# Binding a Largely Polar Site on a Type II Secretion System Protein

A polar surface poses an awkward problem for a binder: water already satisfies its amides, hydroxyls and charges, so each one that gets buried needs a replacement partner. The site on this target, a type II secretion system protein from Campylobacterota, mixed many such groups with a few hydrophobic side chains. The binder was a 93-residue miniprotein. Nothing here was measured; every structure and outcome was computed.

Target sequence, possibly a single domain: MHLELTPEALLIQLGYSQTPQTLNQIKDIIANTDGFEKFSPHLPSFNDALAVEKGYIAMSNSENYLKIKCNEDSSADNLSAFNKIVNHWADKYKLNLKKVDNKNTYYILGHI

Starting binder, the first working design: MREEIRKFAEEVKKELKKIGIDLRSHQYPVPKEKALILKIFLSHVDNPLNPLGLYIKIKDRKIIESFFIGGKDDEEILKIAKEIKERLEKLLN

Modelled complex:
């Protein structure tokens, strides 16, 4: 089975308009993220799973990575479930994550 | 109901384009729950890197869950998203 996820398809799944600016940003992220192709086919289903806990995947405005975020107004129970989902997915797909202290945010640095 | 929601989203997309706002929407059926997930994404056409997402779960023609994802620091976009949700509630009622 061959899974193909184009930059255009990924943008659509993450909720971005397809413009030169968004295409350049996602392509830069793909190039900057080691082993991106090894986990990218699973990003849409992960993004859907995150939404249950008010989480989402976004392009970083300041870095060339995807980030995983949870809404800042989430309850403590919601945040606990969010972190559990993120860590489970990272273990399953061998992701190198960097958690941002004092924010409900992880950067996806690559595949381990 | 899905066609009804598609026409609604298409109509709102046309309205928002006139004021420089891009709307995208996706529908995802959830058969096990007999529900429909509608995701609506809004951004200014000249600032596409910060979309606001509106997640809506619909069951039995009622919104049973909704929340915002991303982009919440733009008050204009947030107000528009809230109005879209209200209009959708009226459509479903």
């Amino acid at each position: 089975m061959h899974l193909e996820l184009t930059p255009e398809a990924l943008l659509i799944q993450l909720g971005y308009s397809q413009t030169p600016q968004t295409l350049n940003q996602i392509k830069d992220i793909i190039a900057n993220t080691d082993g991106f192709e090894k986990f990218s086919p699973h990003l849409p289903s992960f993004n859907d799973a995150l939404a249950v806990e008010k989480g989402y995947i976004a392009m970083s405005n300041s870095e060339n990575y995807l980030k995983i975020k949870c809404n800042e107004d989430s309850s403590a129970d919601n945040l606990s479930a969010f972190n559990k989902i993120v860590n489970h997915w990272a273990d399953k797909y061998k992701l190198n994550l960097k958690k941002v202290d004092n924010k409900n945010t992880y950067y996806i640095l690559g595949h381990i | 109901m899905r066609e009804e929601i598609r026409k609604f989203a298409e109509e709102v997309k046309k309205e928002l384009k006139k004021i420089g706002i891009d709307l995208r929407s996706h529908q995802y059926p959830v058969p096990k729950e007999k529900a429909l997930i509608l995701k609506i994404f809004l951004s200014h056409v000249d600032n596409p890197l910060n979309p606001l997402g509106l997640y809506i779960k619909i069951k039995d023609r009622k919104i049973i869950e909704s929340f915002f994802i991303g982009g919440k620091d733009d008050e204009e976009i947030l107000k528009i998203a809230k109005e879209i949700k209200e209009r959708l509630e009226k459509l479903l009622n």

## The strands and their neighbouring loops

The first variant combined F41H and G70I, and was predicted to bind far more weakly than the working design. Binder Phe41 had rested against target Leu14 and Gly15, while binder Gly70 grazed target Tyr56 and Asn71. The variant could not be placed reliably, so lost hydrophobic contact and crowding were only possible causes.

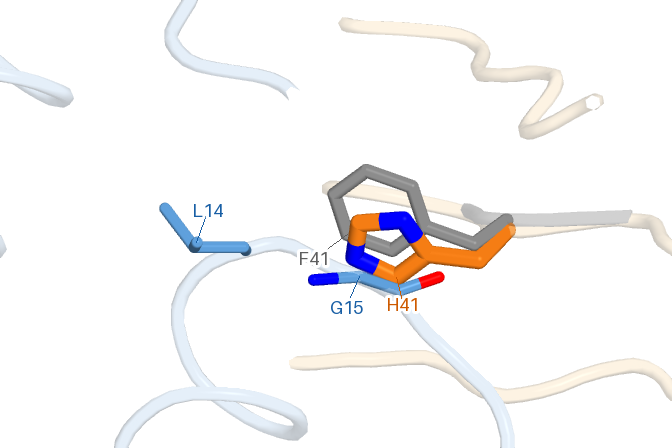
F41H laid onto the earlier pose near target Leu14 and Gly15, with the old side chain gray, the new one orange and target residues blue. Only one of the repeated predictions is pictured each time, with dashes for its possible hydrogen bonds; a bond that most other predictions lack is treated as absent in the text.

R24S appeared to compromise predicted binding severely. Arg24, on the binder's first strand, had hydrogen-bonded to the backbone of target Tyr16 and lain against that residue and Ser17. Serine was perhaps too small and polar to cover this patch, though no dependable complex emerged.

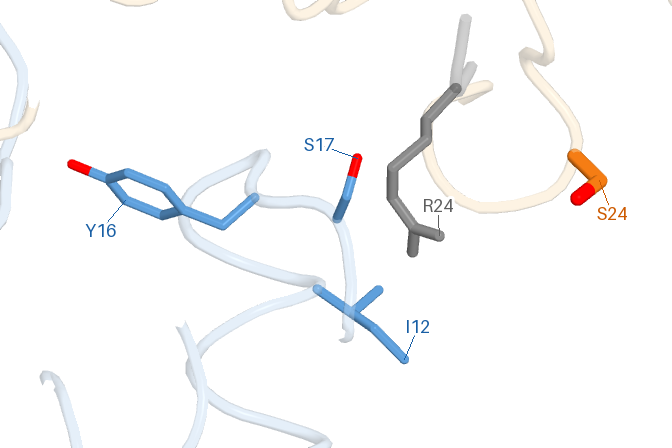
R24S laid onto the earlier pose, beside target Ile12, Tyr16 and Ser17.

R24I with L49Y would, on this prediction, make binding far stronger. Binder Ile24 gave up arginine's hydrogen bond but nestled against target Ile12 and Tyr16, suggesting a patch suited to hydrocarbon. Binder Tyr49 kept leucine's contacts with target Gln21 and Gln25 but lost Thr22, and binder Ser43 gained a hydrogen bond to target Ser17. Neither swap could claim sole credit, and both entered the working design.

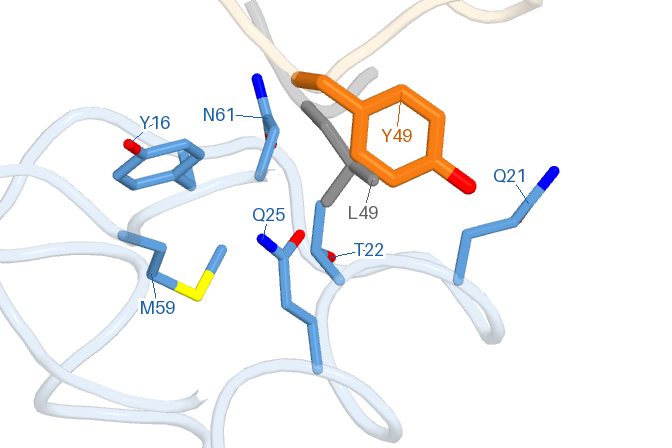
L49Y among target Tyr16, Gln21, Thr22, Gln25 and Asn61.

Next came D22A with F67Y, and modelled binding dropped sharply. Alanine could not keep the hydrogen bond from binder Asp22 to target Ser17, and tyrosine added a hydroxyl where binder Phe67 had met target Ala51 and Lys54. Without a trustworthy structure, either could have been responsible.

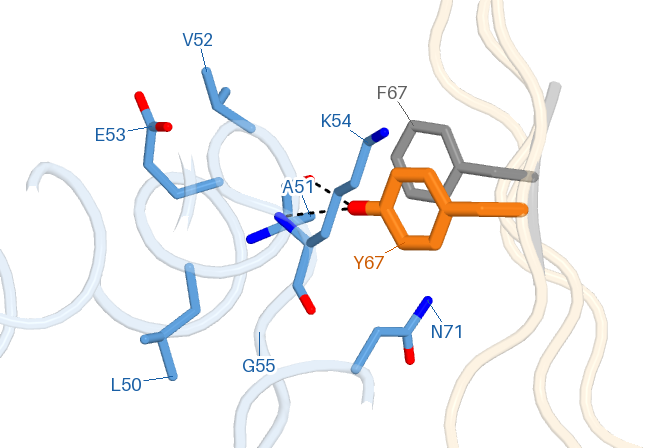
F67Y near target Ala51, Val52, Lys54 and Asn71.

The variant carrying I24N and F68S was expected to bind far more weakly. Asparagine put a polar amide where binder Ile24 had covered target Ile12 and Tyr16, plausibly a poor match. Binder Phe68 had bonded to target Asn71 through its backbone, so any harm from serine might have been indirect. The new arrangement remained uncertain.

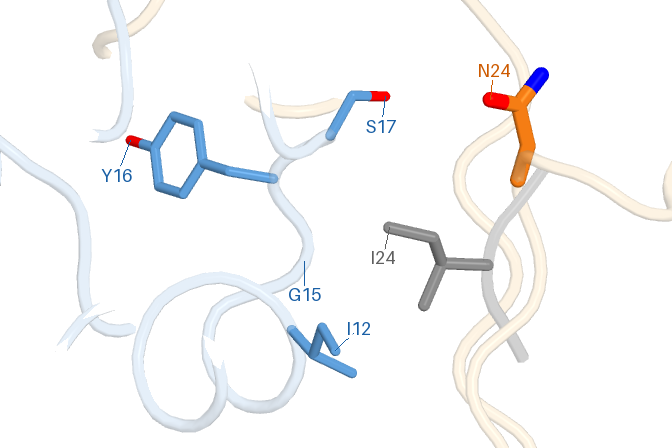
I24N beside target Ile12, Gly15, Tyr16 and Ser17.

F41E with G70L appeared, in the model, to undermine binding badly. Glutamate brought a charge where binder Phe41 had touched target Gly15, and leucine may have constrained the loop where binder Gly70 now made a backbone hydrogen bond to target Asn71. No reliable placement was available to separate these ideas.

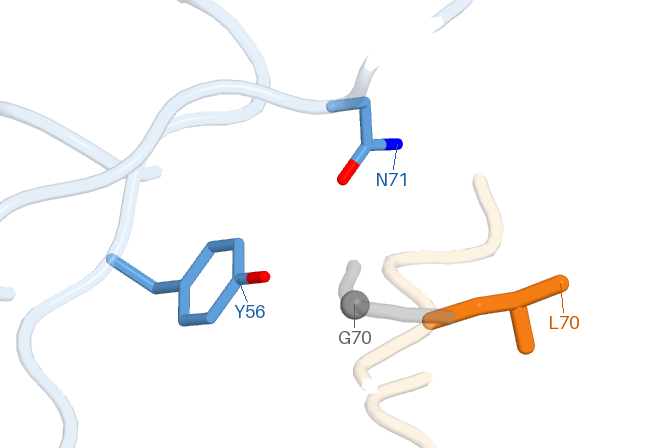
G70L laid onto the earlier pose, near target Tyr56 and Asn71.

F67V alone would make binding weaker, by this prediction. Binder Phe67 had spanned target Ala51 and Lys54, whereas valine reached only Lys54. Binder Ile69 also traded target Ala51 for Lys54. The smaller side chain seemed to leave this helix end less well covered.

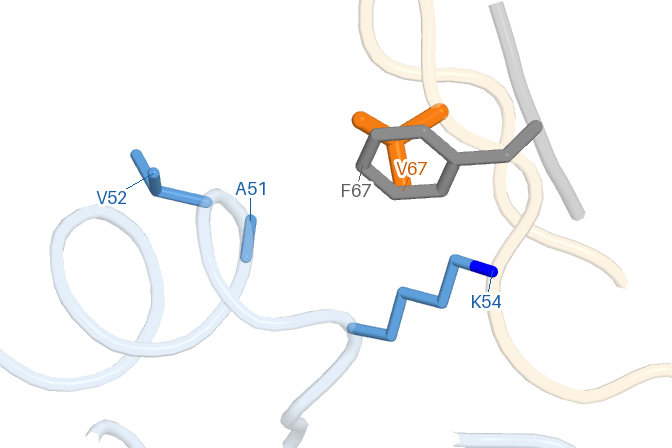
F67V opposite target Ala51, Val52 and Lys54.

## Around target Asp48, Asn71 and Thr22

When Y28F was tried, computed binding fell steeply. Binder residue 28 touched target Asp48 with or without its hydroxyl, so the local contacts did not explain the fall. Elsewhere, hydrogen bonds vanished between binder Asn50 and target Asn61, and between the binder's Gly70 backbone and target Asn71.

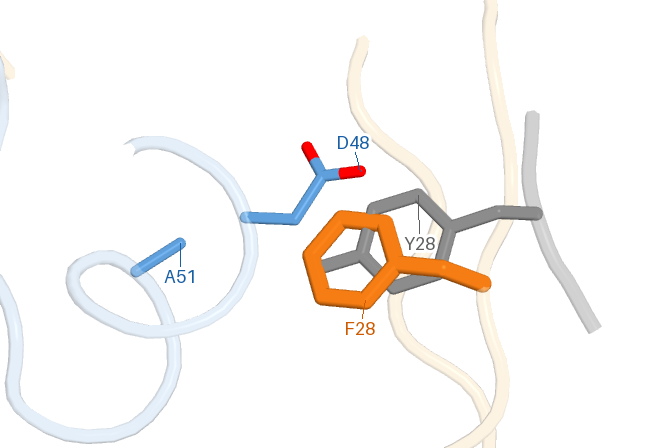
Y28F beside target Asp48 and Ala51.

The F68N and I69D variant was predicted to bind more weakly than the working design. Binder Ile69 had lain against target Ala51 and Tyr56; aspartate kept Tyr56 and hydrogen-bonded to target Asn71. However, binder residues 68 and 70 lost their backbone bonds to that asparagine. A new salt bridge from binder Glu65 to target Lys54 apparently did not compensate.

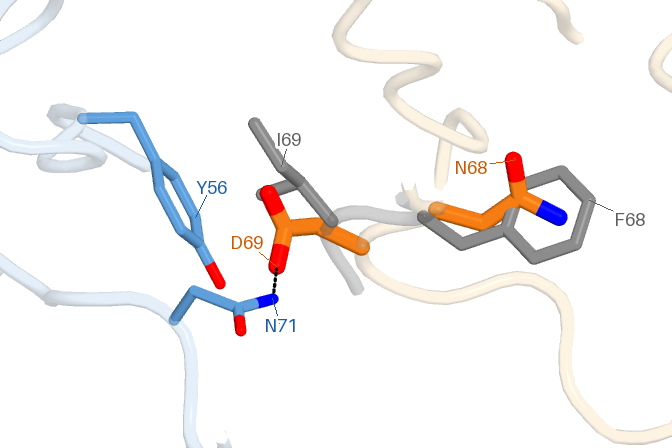
I69D and F68N near target Tyr56 and Asn71, with the old binder laid onto the new pose.

Y28H with P48Q seemed to cost a great deal of predicted binding. Binder His28 scarcely reached target Asp48, which tyrosine had contacted. Binder Pro48 had sat against target Thr19 and Thr22, but glutamine met target Ser17 instead. Either change could have mattered, as could the lost hydrogen bond from binder Asn50 to target Asn61.

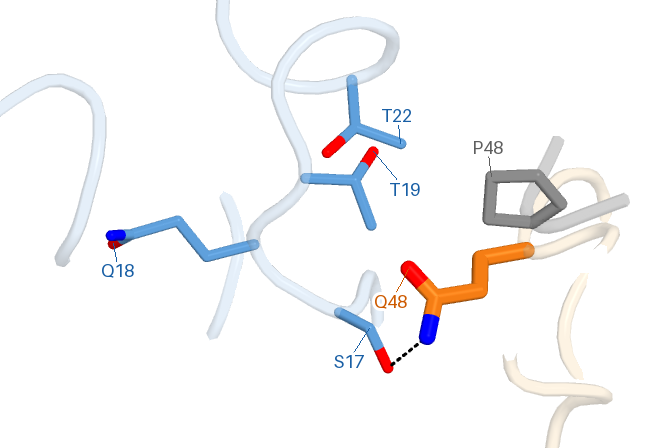
P48Q with target Ser17, Gln18, Thr19 and Thr22.

Y49K with Y55M would, as modelled, make binding weaker. Binder Lys49 touched target Gln21 and Gln25 as tyrosine had, but binder Met55 lost the old ring's contact with target Ala51. Although binder Ile37 now met target Ala51 and Val52, the backbone bond from binder Phe68 to target Asn71 disappeared.

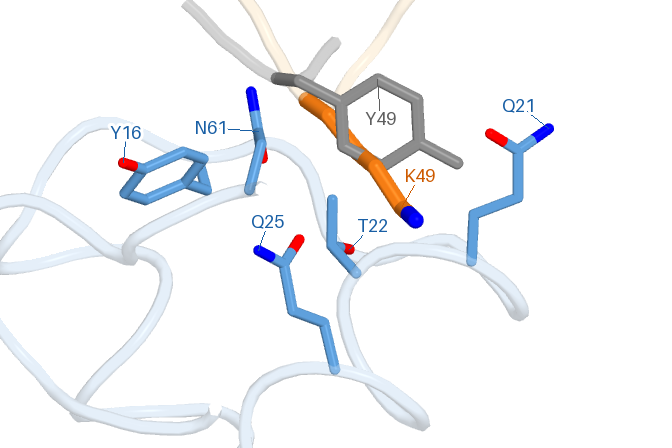
Y49K among target Tyr16, Gln21, Thr22, Gln25 and Asn61.

P48D followed, and predicted binding dropped a long way. The binder's new aspartate only brushed target Thr22, where proline had fitted against both Thr19 and Thr22. Binder Tyr49 also lost target Gln25. Proline's rigid, nonpolar ring may have held this loop in place as neither aspartate nor glutamine could.

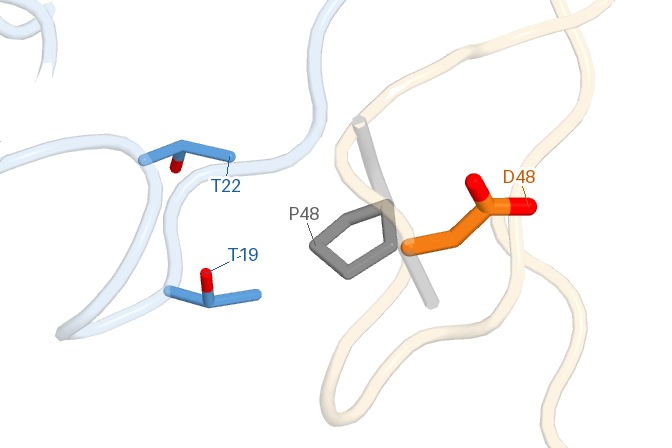
P48D facing target Thr19 and Thr22.

The variant with F41T and K72E was expected to show far weaker binding. Threonine removed the binder's ring from target Gly15, while glutamate reversed the charge of binder Lys72, which had formed a salt bridge with target Asp73. Lost packing and repulsion were both plausible, but no credible complex was obtained.

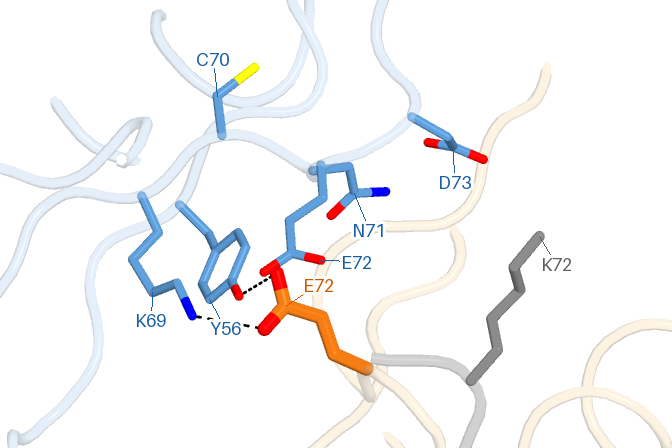
K72E near target Lys69, Asn71, Glu72 and Asp73.

Y28Q appeared to boost computed binding. Binder Gln28 kept tyrosine's contact with target Asp48 and added a hydrogen bond to its backbone. A flexible amide could presumably reach a geometry unavailable to the tyrosine, phenylalanine and histidine rings. Among other shifts, binder Phe41 regained target Leu14 and binder Glu65 paired with target Lys54, while binder Tyr49 lost target Gln25. The swap joined the working design.

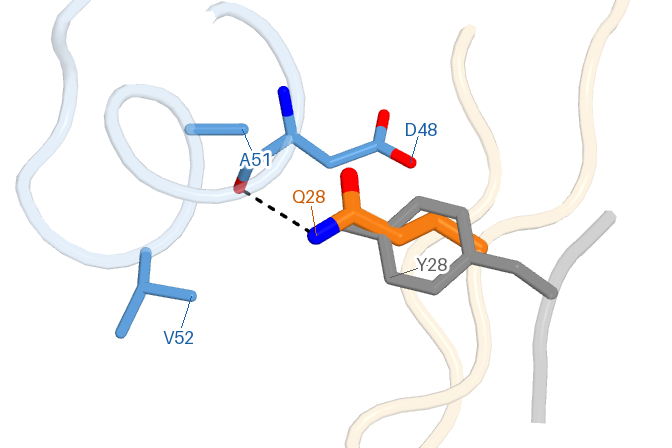
Y28Q beside target Asp48, Ala51 and Val52.

## Across the site, from target Gln25 to Asp73

Y49L with F67W would, on this prediction, make binding stronger. Binder Tyr49 had been touching only target Gln21; the restored leucine met target Thr22, Gln25 and Asn61, although binder Asn50 lost its hydrogen bond to the last of these. Binder Trp67 offered a broader ring to target Lys54 and Asn71, phenylalanine's partners by then. Their contributions could not be separated, and both swaps were carried forward.

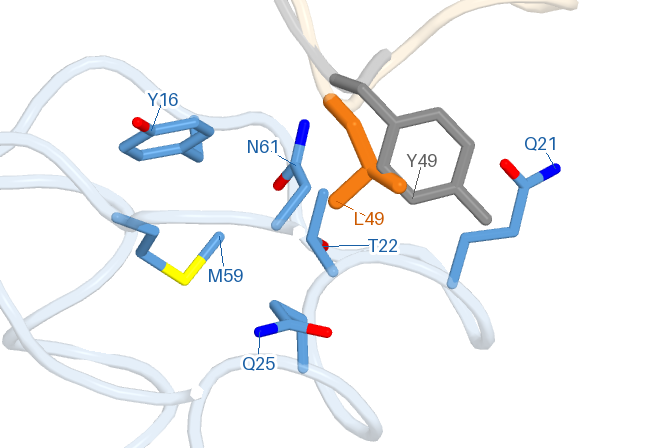
Y49L among target Gln21, Thr22, Gln25, Met59 and Asn61.

With Q28G, modelled binding fell heavily. Glycine had no side chain to replace binder Gln28's hold on target Asp48. Binder Gln27 took over that hydrogen bond, but binder Asp22 lost target Ser17 and binder Ile24 lost target Ile12, suggesting that the first strand had shifted.

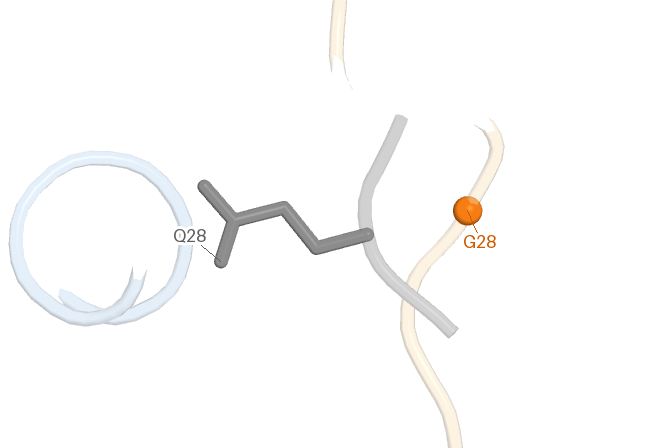
Q28G, with the old binder laid onto the new pose and no target residue close enough to draw.

The F68L and K72I variant was predicted to bind on par with the working design. Binder Leu68 preserved the backbone hydrogen bond to target Asn71, which required no ring. Binder Lys72 by then only skimmed target Asn71 and Asp73, so little seemed lost when isoleucine made no lasting contact. Neither swap was kept.

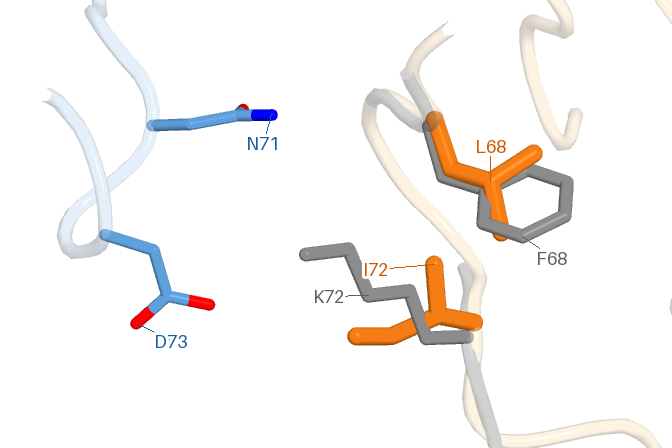
F68L and K72I near target Asn71 and Asp73.

## The whole interface

The best design in the series was the one produced by Y49L with F67W. It differed from the start by R24I, Y28Q and F67W, and was predicted to bind far better, with a confidently modelled interface.

Final binder: MREEIRKFAEEVKKELKKIGIDLISHQQPVPKEKALILKIFLSHVDNPLNPLGLYIKIKDRKIIESWFIGGKDDEEILKIAKEIKERLEKLLN

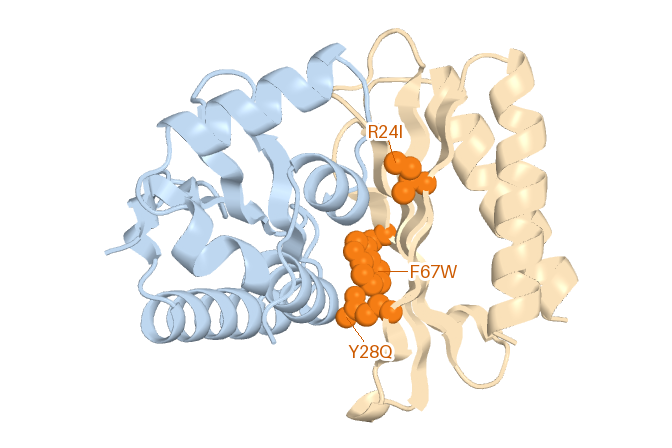
The final complex, with the target pale blue, the binder pale orange and side chains that differ from the start as orange spheres.

The predictions favored hydrophobic contacts interspersed with well-placed polar partners. On the binder's first strand, that meant isoleucine at 24 against target Ile12 and Tyr16, and glutamine at 28 reaching the backbone of target Asp48. They also favored a large aromatic at binder position 67 beside target Lys54, and proline at 48 with leucine at 49 in the binder loop facing target Thr22. Support for binder Ile24, Leu49 and Trp67 came from paired swaps.

The best design retained binder Asp22, Phe41, Tyr55 and Ile69 opposite target Ser17, Leu14, Ala51 and Tyr56, respectively, though none was changed alone. Salt bridges from binder Lys39 and Glu65 to target Asp48 and Lys54 were present but unprobed. Binder position 68 contributed through its backbone, and tolerated leucine alongside isoleucine at 72.

The clearest things to avoid in the binder, on these predictions, were serine at 24, phenylalanine or glycine at 28, aspartate at 48 and valine at 67. Paired swaps also cautioned, less directly, against polar or charged replacements at 41 and 69 and against bulk at 70.